Engineer: The target is a bacterial DUF1820 domain-containing protein: MTGKTLYRVTFLSHGKVYALYARQVESGRLWGFVEVSDLVFDIHDGLVVDPTEERLRDEFAGTRTLHLPMQSVLRVEEVEKKGPSAIRDATTGEAVVTPFPVPARPR

The starting binder is a nanobody, numbered sequentially along its chain: EVQLLESGGGEVQPGGSLRLSCAASGFTDSGDQTSWYRQAPGKQREWVSVIIASILIYYAESVKGRFTISRDNAKNTLYLQMSSLRAEDTAVYYCAKVRLSGDIVSIYWGQGTLVTVKP

Predicted starting complex, target first:
Amino acid sequence: MTGKTLYRVTFLSHGKVYALYARQVESGRLWGFVEVSDLVFDIHDGLVVDPTEERLRDEFAGTRTLHLPMQSVLRVEEVEKKGPSAIRDATTGEAVVTPFPVPARPR
Amino acid sequence: EVQLLESGGGEVQPGGSLRLSCAASGFTDSGDQTSWYRQAPGKQREWVSVIIASILIYYAESVKGRFTISRDNAKNTLYLQMSSLRAEDTAVYYCAKVRLSGDIVSIYWGQGTLVTVKP
């Protein structure tokens, strides 16, 4: 872990806000996607761990690369240490987030 | 509360350049998604470009290679460097910032700055 960049990625998916930790975040090959890989979960021998952390590890088990629409990525932070992974129901505030931009018309 | 103020618009000849600025005040975070949109007269607002954490940058196909988005975190300012301007780039340009506060997802808009490309 020492010497590798760690990102906290906050994104909206299916009415929920996720906060996950990953070692790699980059522009995707697909137009308009963010690629998130090398997800980090705070799991020790699979015993007595945060139930949210364990559930999220299981949700993304087998996911080598998470492809997120760029509009769904709310925030990316470079962090020194892992904090808790999280998932919450999303609530729209004073302004509505547009989940996806309208693409330019093809030519 | 976030407030956004665009500036740098004006008249320019085809092929010219302009740099738009969007000064942010209030609670600002360098990791938040920030974007440029534009609205030509009689048209719907369209997305132009986005930057997230200075490392994720995307452009609409119509502006790719001609426009460059950047951010100066020390000044809380978002930029759009426009070059090789064409008549179809004439529009009011808006910056937008997405912020998550607790469970609430919000988008904040500036008032806009007009760019006119004329022969």

Where do they meet?

Analyst: All structures and binding outcomes here are computed from modelled complexes, with nothing measured. CDR1 forms backbone hydrogen bonds with the target strand at L74 and V76. CDR2 covers a hydrophobic patch around target V25, V34 and M70, while CDR3 reaches target L74, R88 and T91.

Engineer: What does I52S+L56I+D103I+I104N do?

Analyst: It ranks far worse than the start, our incumbent. Binder I52 originally rests against target V73 and V76, and D103 pairs with target R88. Losing that hydrophobic bulk and charge may hurt, but the candidate has no reliable placement.

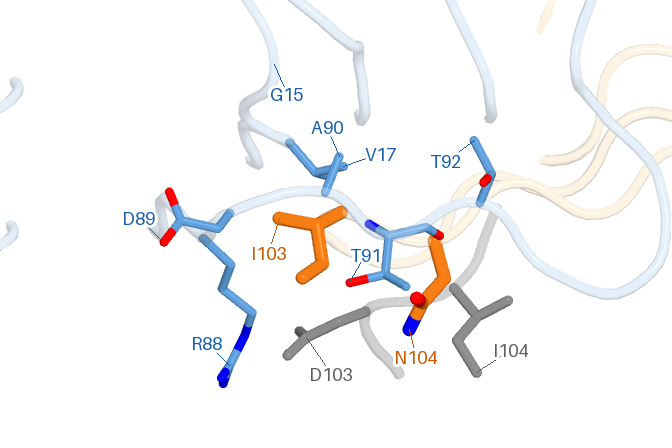
D103I+I104N overlaid on the incumbent's pose near target R88 and T91, with old side chains gray, new ones orange and target residues blue. Each close-up shows one of several predicted models, with close polar atoms joined by dashes; the discussion ignores those that don't recur across predictions.

Engineer: And D29Y+G31Q?

Analyst: Predicted binding is reduced. Binder Q31 keeps the backbone bond to target V76 and adds contact with E77, but tyrosine gives up D29's salt bridge to target R75 without finding another partner. Either replacement could be responsible.

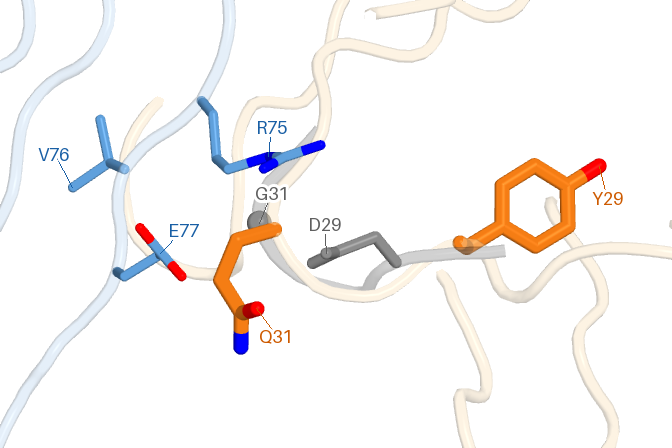
D29Y+G31Q beside target R75, V76 and E77.

Engineer: How about D32Y+Q33E?

Analyst: The calculation strongly disfavors it and yields no dependable pose. Binder D32 only grazes the target, whereas Q33 hydrogen-bonds to the backbone of target M70, Q71 and V73. Glutamate's side chain cannot donate to backbone carbonyls, a plausible cost.

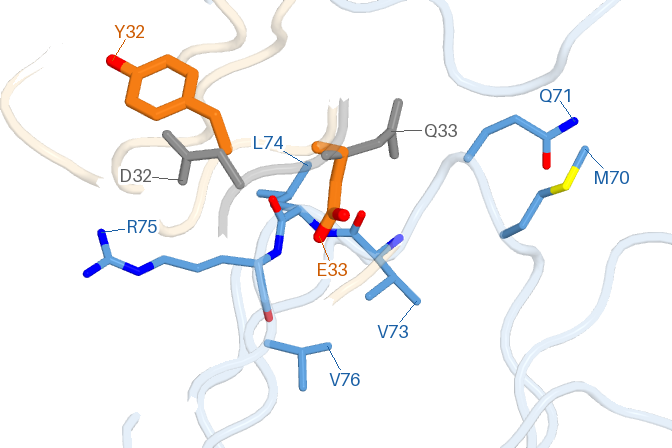
D32Y+Q33E overlaid on the incumbent's pose near target M70, Q71 and V73.

Engineer: What about G31W+Q33F+D103N+S106Q?

Analyst: It ranks far worse, and its placement is uncertain. Phenylalanine cannot reproduce binder Q33's side-chain hydrogen bonds, and tryptophan may crowd the pairing with target V76, though the four effects cannot be separated.

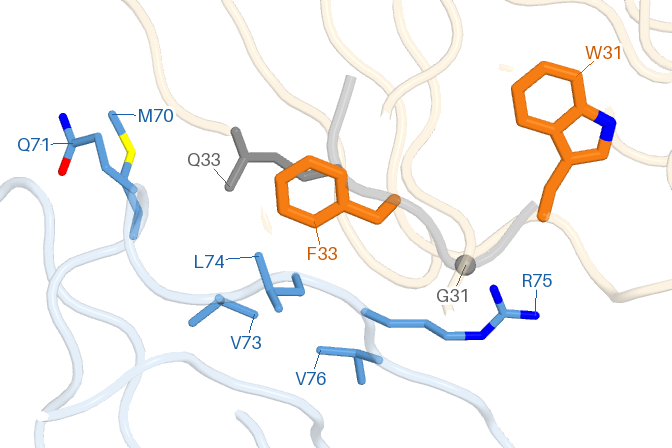
G31W+Q33F near target M70, L74 and V76.

Engineer: And L56F+I104L?

Analyst: The modelled interface deteriorates. Binder F56 keeps leucine's contacts with target V25, E26 and V34 and adds S27 and V76, while binder 104 still meets target T91. The contacts don't explain the decline.

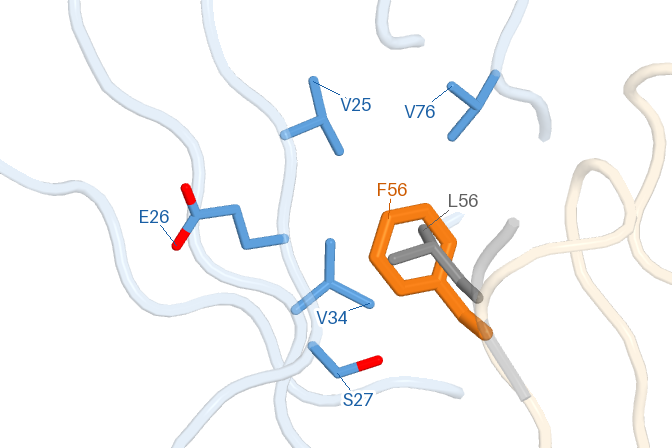
L56F among target V25, E26, S27, V34 and V76.

Engineer: How does D29I+Y58D fare?

Analyst: Predicted binding is about unchanged, so the incumbent stays. The salt bridge to target R75 disappears. Binder 58 loses most of its packing but keeps target M70 and bonds to the backbone of target G32. Binder L100 shifts from target V17 to L74 and R75, perhaps compensating.

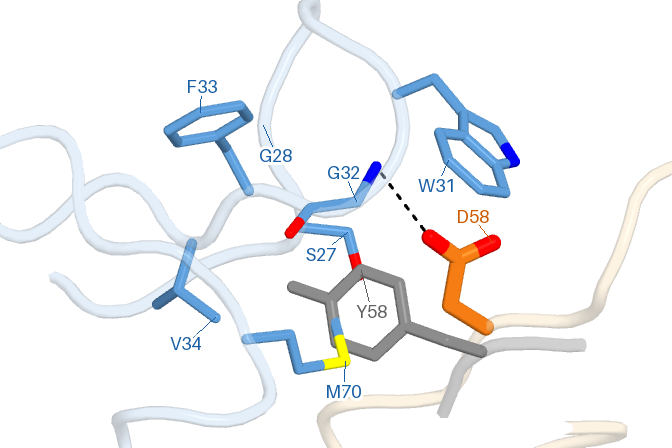
Y58D near target G32, V34 and M70.

Engineer: What of G31F+I107F?

Analyst: It is disfavored by the calculation. Binder F31 retains the backbone bond and leans against target V76 and E77, but F107 loses isoleucine's contact with target V96. That loss, or bulk at binder 31, may be the cost.

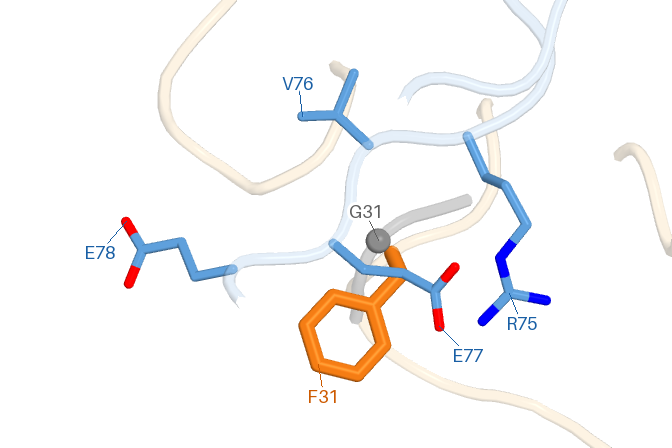
G31F beside target V76 and E77.

Engineer: And G31Y+D32Y+L56T+V105T?

Analyst: Predicted binding is greatly reduced, with no trustworthy arrangement. The incumbent's L56 and V105 lie against target V34 and L74 respectively, and threonine may be too polar for those surfaces. The tyrosines could also contribute.

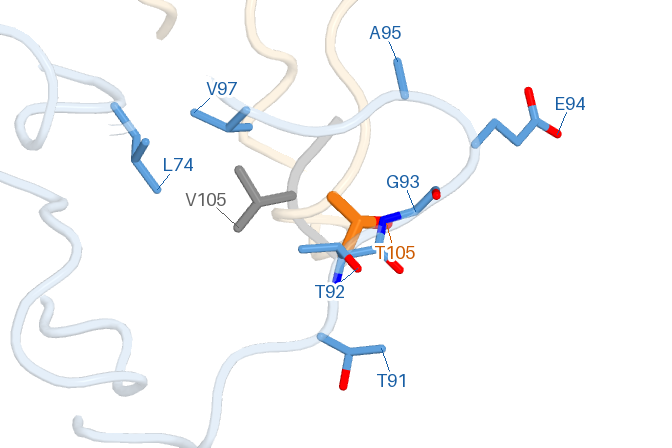
V105T overlaid on the incumbent's pose near target L74, T91 and G93.

Engineer: What does Y58F do?

Analyst: It ranks better and becomes the incumbent. Removing the hydroxyl sacrifices a hydrogen bond to target F33's backbone, but the ring now nestles against that residue while keeping target S27, G32, V34 and M70. Binder Y37 also gains contact with target F100. This largely nonpolar patch apparently suits a plain ring.

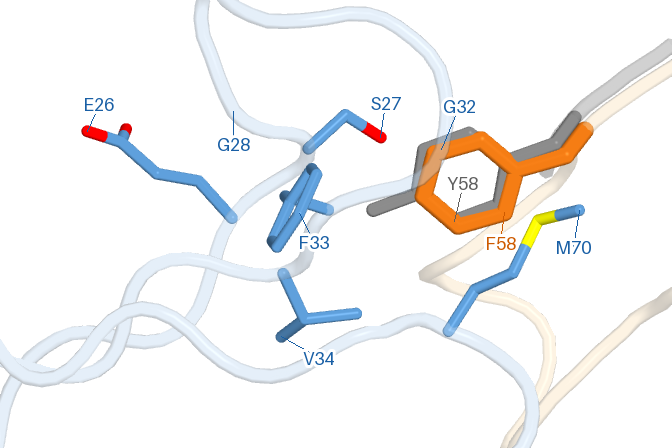
Y58F among target S27, G32, F33, V34 and M70.

Engineer: How about G102D+V105T?

Analyst: The pair is predicted to destabilize the complex. Binder 102 keeps its backbone bond to target R88. Binder 105 trades packing against target L74 and backbone bonds with T91 and G93 for a hydrogen bond to E94, seemingly a poor exchange. Binder D103 also loses its bond to target T91.

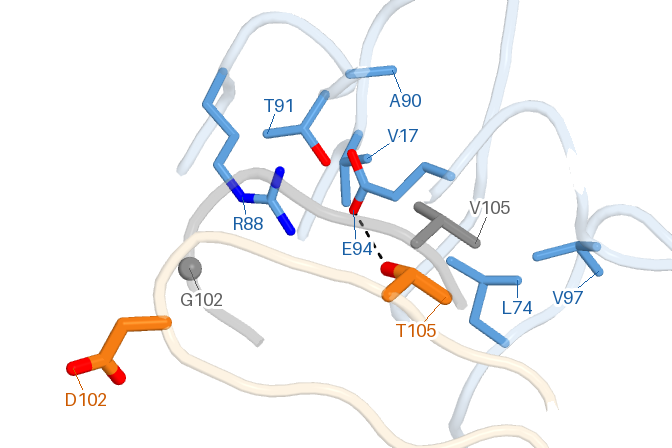
G102D+V105T near target L74, R88, T91 and E94.

Engineer: And G31S+Q33R+D103G+I104D?

Analyst: The modelled interface improves, and all four carry forward. Binder S31 adds a hydrogen bond to target V76 and contact with E77. Binder R33, a donor like glutamine, bonds to the backbone of target M70 and V73 while lying along Q71 and L74. Binder G103 gives up the salt bridge to target R88 but keeps its backbone bond to T91, which binder D104 now also hydrogen-bonds. No single replacement can take the credit.

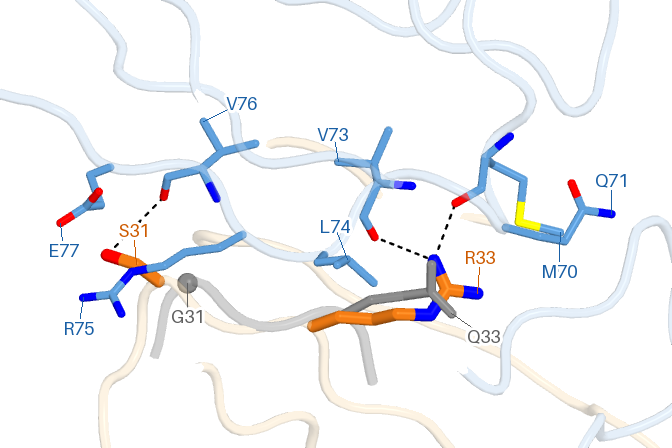
G31S+Q33R along target M70, Q71, V73, L74, V76 and E77.

Engineer: What about S31D+R33G+V50I+F58N?

Analyst: It ranks far worse, without a credible pose. Binder V50 only brushes target M70, so likelier causes include removing R33's hydrogen-bonding side chain and F58's ring. Aspartate might also repel target E77.

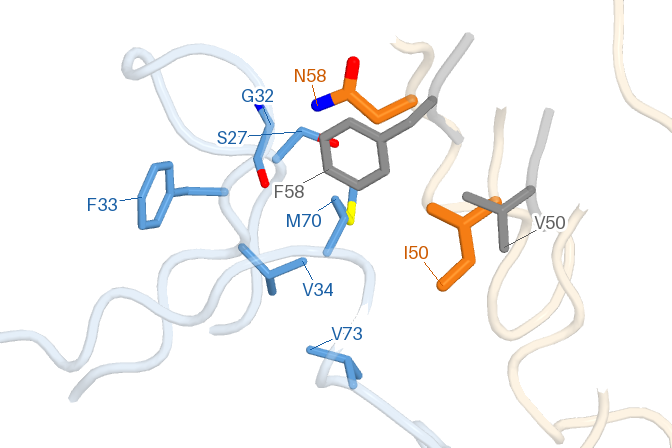
V50I+F58N near target F33, V34 and M70.

Engineer: How does S31Y+R33V compare?

Analyst: Predicted binding is reduced. Binder Y31 spreads across target R75 through E78, but V33 merely touches target L74, losing all of arginine's hydrogen bonds. The broader contact apparently cannot make up for them.

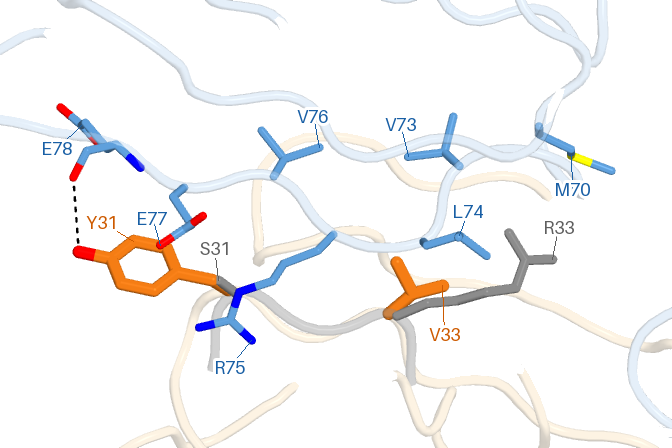
S31Y+R33V beside target L74 through E78.

Engineer: And I55F?

Analyst: It ranks about level and is not kept. The ring retains isoleucine's contact with target Y7 and adds V25, while binder F58 loses target F33, possibly an even trade.

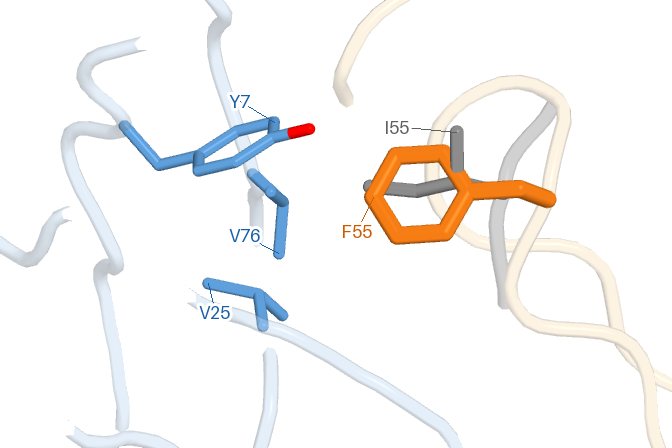
I55F near target Y7 and V25.

Engineer: What does D32G+L100V do?

Analyst: It is favored by the calculation and becomes the incumbent. Glycine removes a salt bridge that binder D32 has by now formed with target R75. Valine keeps target L74 and R75 but loses T10, and some contact with target V76 goes elsewhere. These losses don't explain the gain; glycine's flexibility might ease the loop's fit.

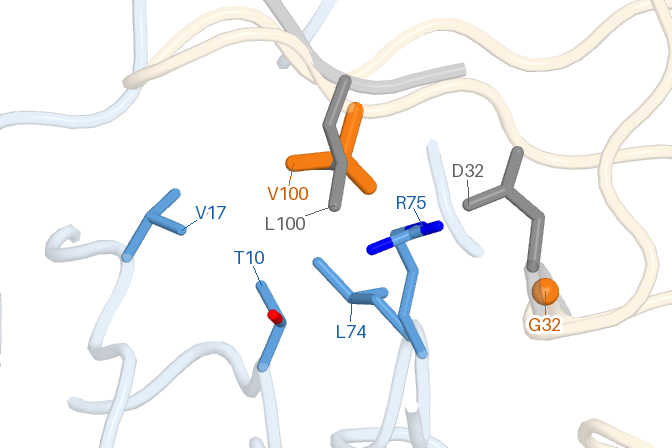
D32G+L100V near target T10, L74 and R75.

Engineer: How about R33S+I52T+F58V+G103Y?

Analyst: It is predicted to destabilize the complex severely, and no reliable geometry emerges. Binder R33, I52 and F58 together cover target V34, M70 and V73, so shrinking all three plausibly strips support from that surface.

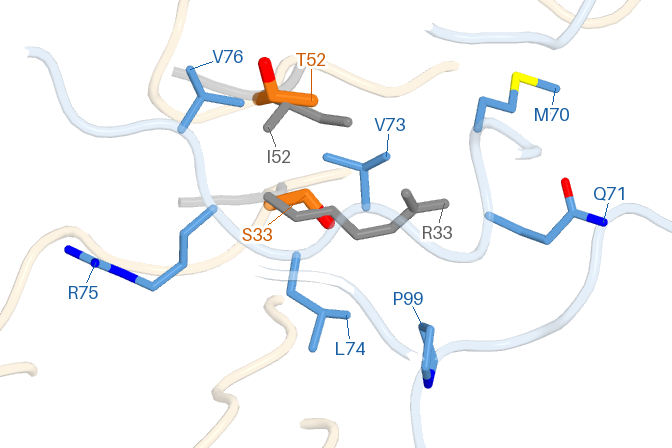
R33S+I52T overlaid on the incumbent's pose near target M70, V73 and R75.

Engineer: And S106T?

Analyst: Predicted binding is essentially unchanged, and serine stays. It has no consistent target partner, and threonine only skims target G93 and V96, suggesting a peripheral position.

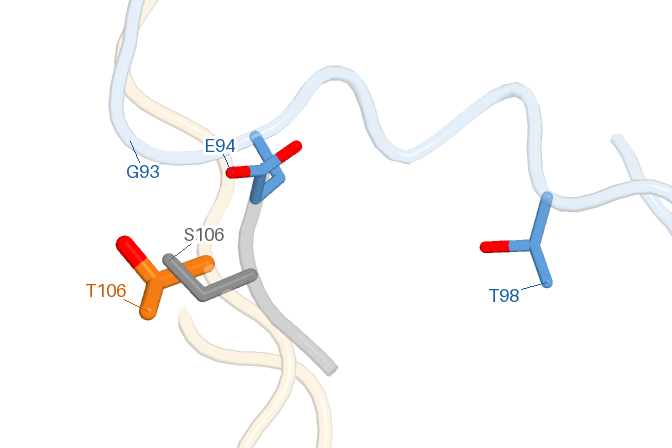
S106T near target G93, E94 and T98.

Engineer: What about D29E+V100Y+G102M+I107L?

Analyst: The modelled interface deteriorates. Binder E29 keeps the charge but loses the salt bridge to target R75. Binder Y100 reaches target T10 and V17 while leaving R75, binder L107 loses target P99, and binder M102 hardly engages. Several modest losses may add up.

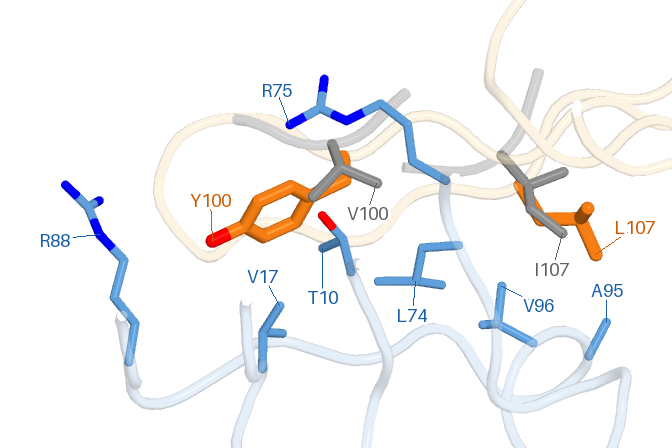
V100Y+I107L near target T10, V17, L74 and V96.

Engineer: Which candidate is best overall?

Analyst: The one carrying G31S+D32G+Q33R+Y58F+L100V+D103G+I104D, which ranks far better than the start and has a confidently modelled interface: EVQLLESGGGEVQPGGSLRLSCAASGFTDSSGRTSWYRQAPGKQREWVSVIIASILIFYAESVKGRFTISRDNAKNTLYLQMSSLRAEDTAVYYCAKVRVSGGDVSIYWGQGTLVTVKP

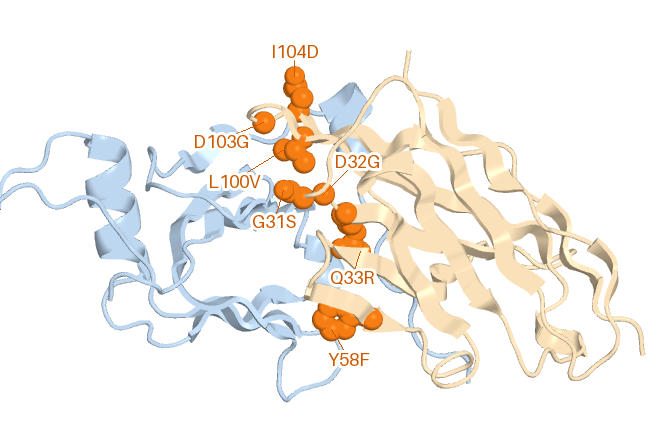
The whole final complex, with the target pale blue, the binder pale orange and side chains that differ from the start as orange spheres.

Engineer: What does this target want from a binder?

Analyst: The predictions favor backbone pairing with target L74 and V76, supported by a small residue at binder 31 and a long hydrogen-bond donor, such as arginine, at 33. They favor hydrophobic side chains at binder 52, 56 and 58, with phenylalanine at 58 the only gain shown in isolation. In CDR3, the preferred design sets valines 98, 100 and 105 against target L74, while binder G103 and D104 hydrogen-bond to target T91.

Salt bridges appear negotiable, and extra contact alone is no guide. Candidates with bulk at binder 31, threonine at 105, a small polar residue at 52 or no long donor at 33 are consistently disfavored, so those choices look worth avoiding, although each appears only alongside other replacements.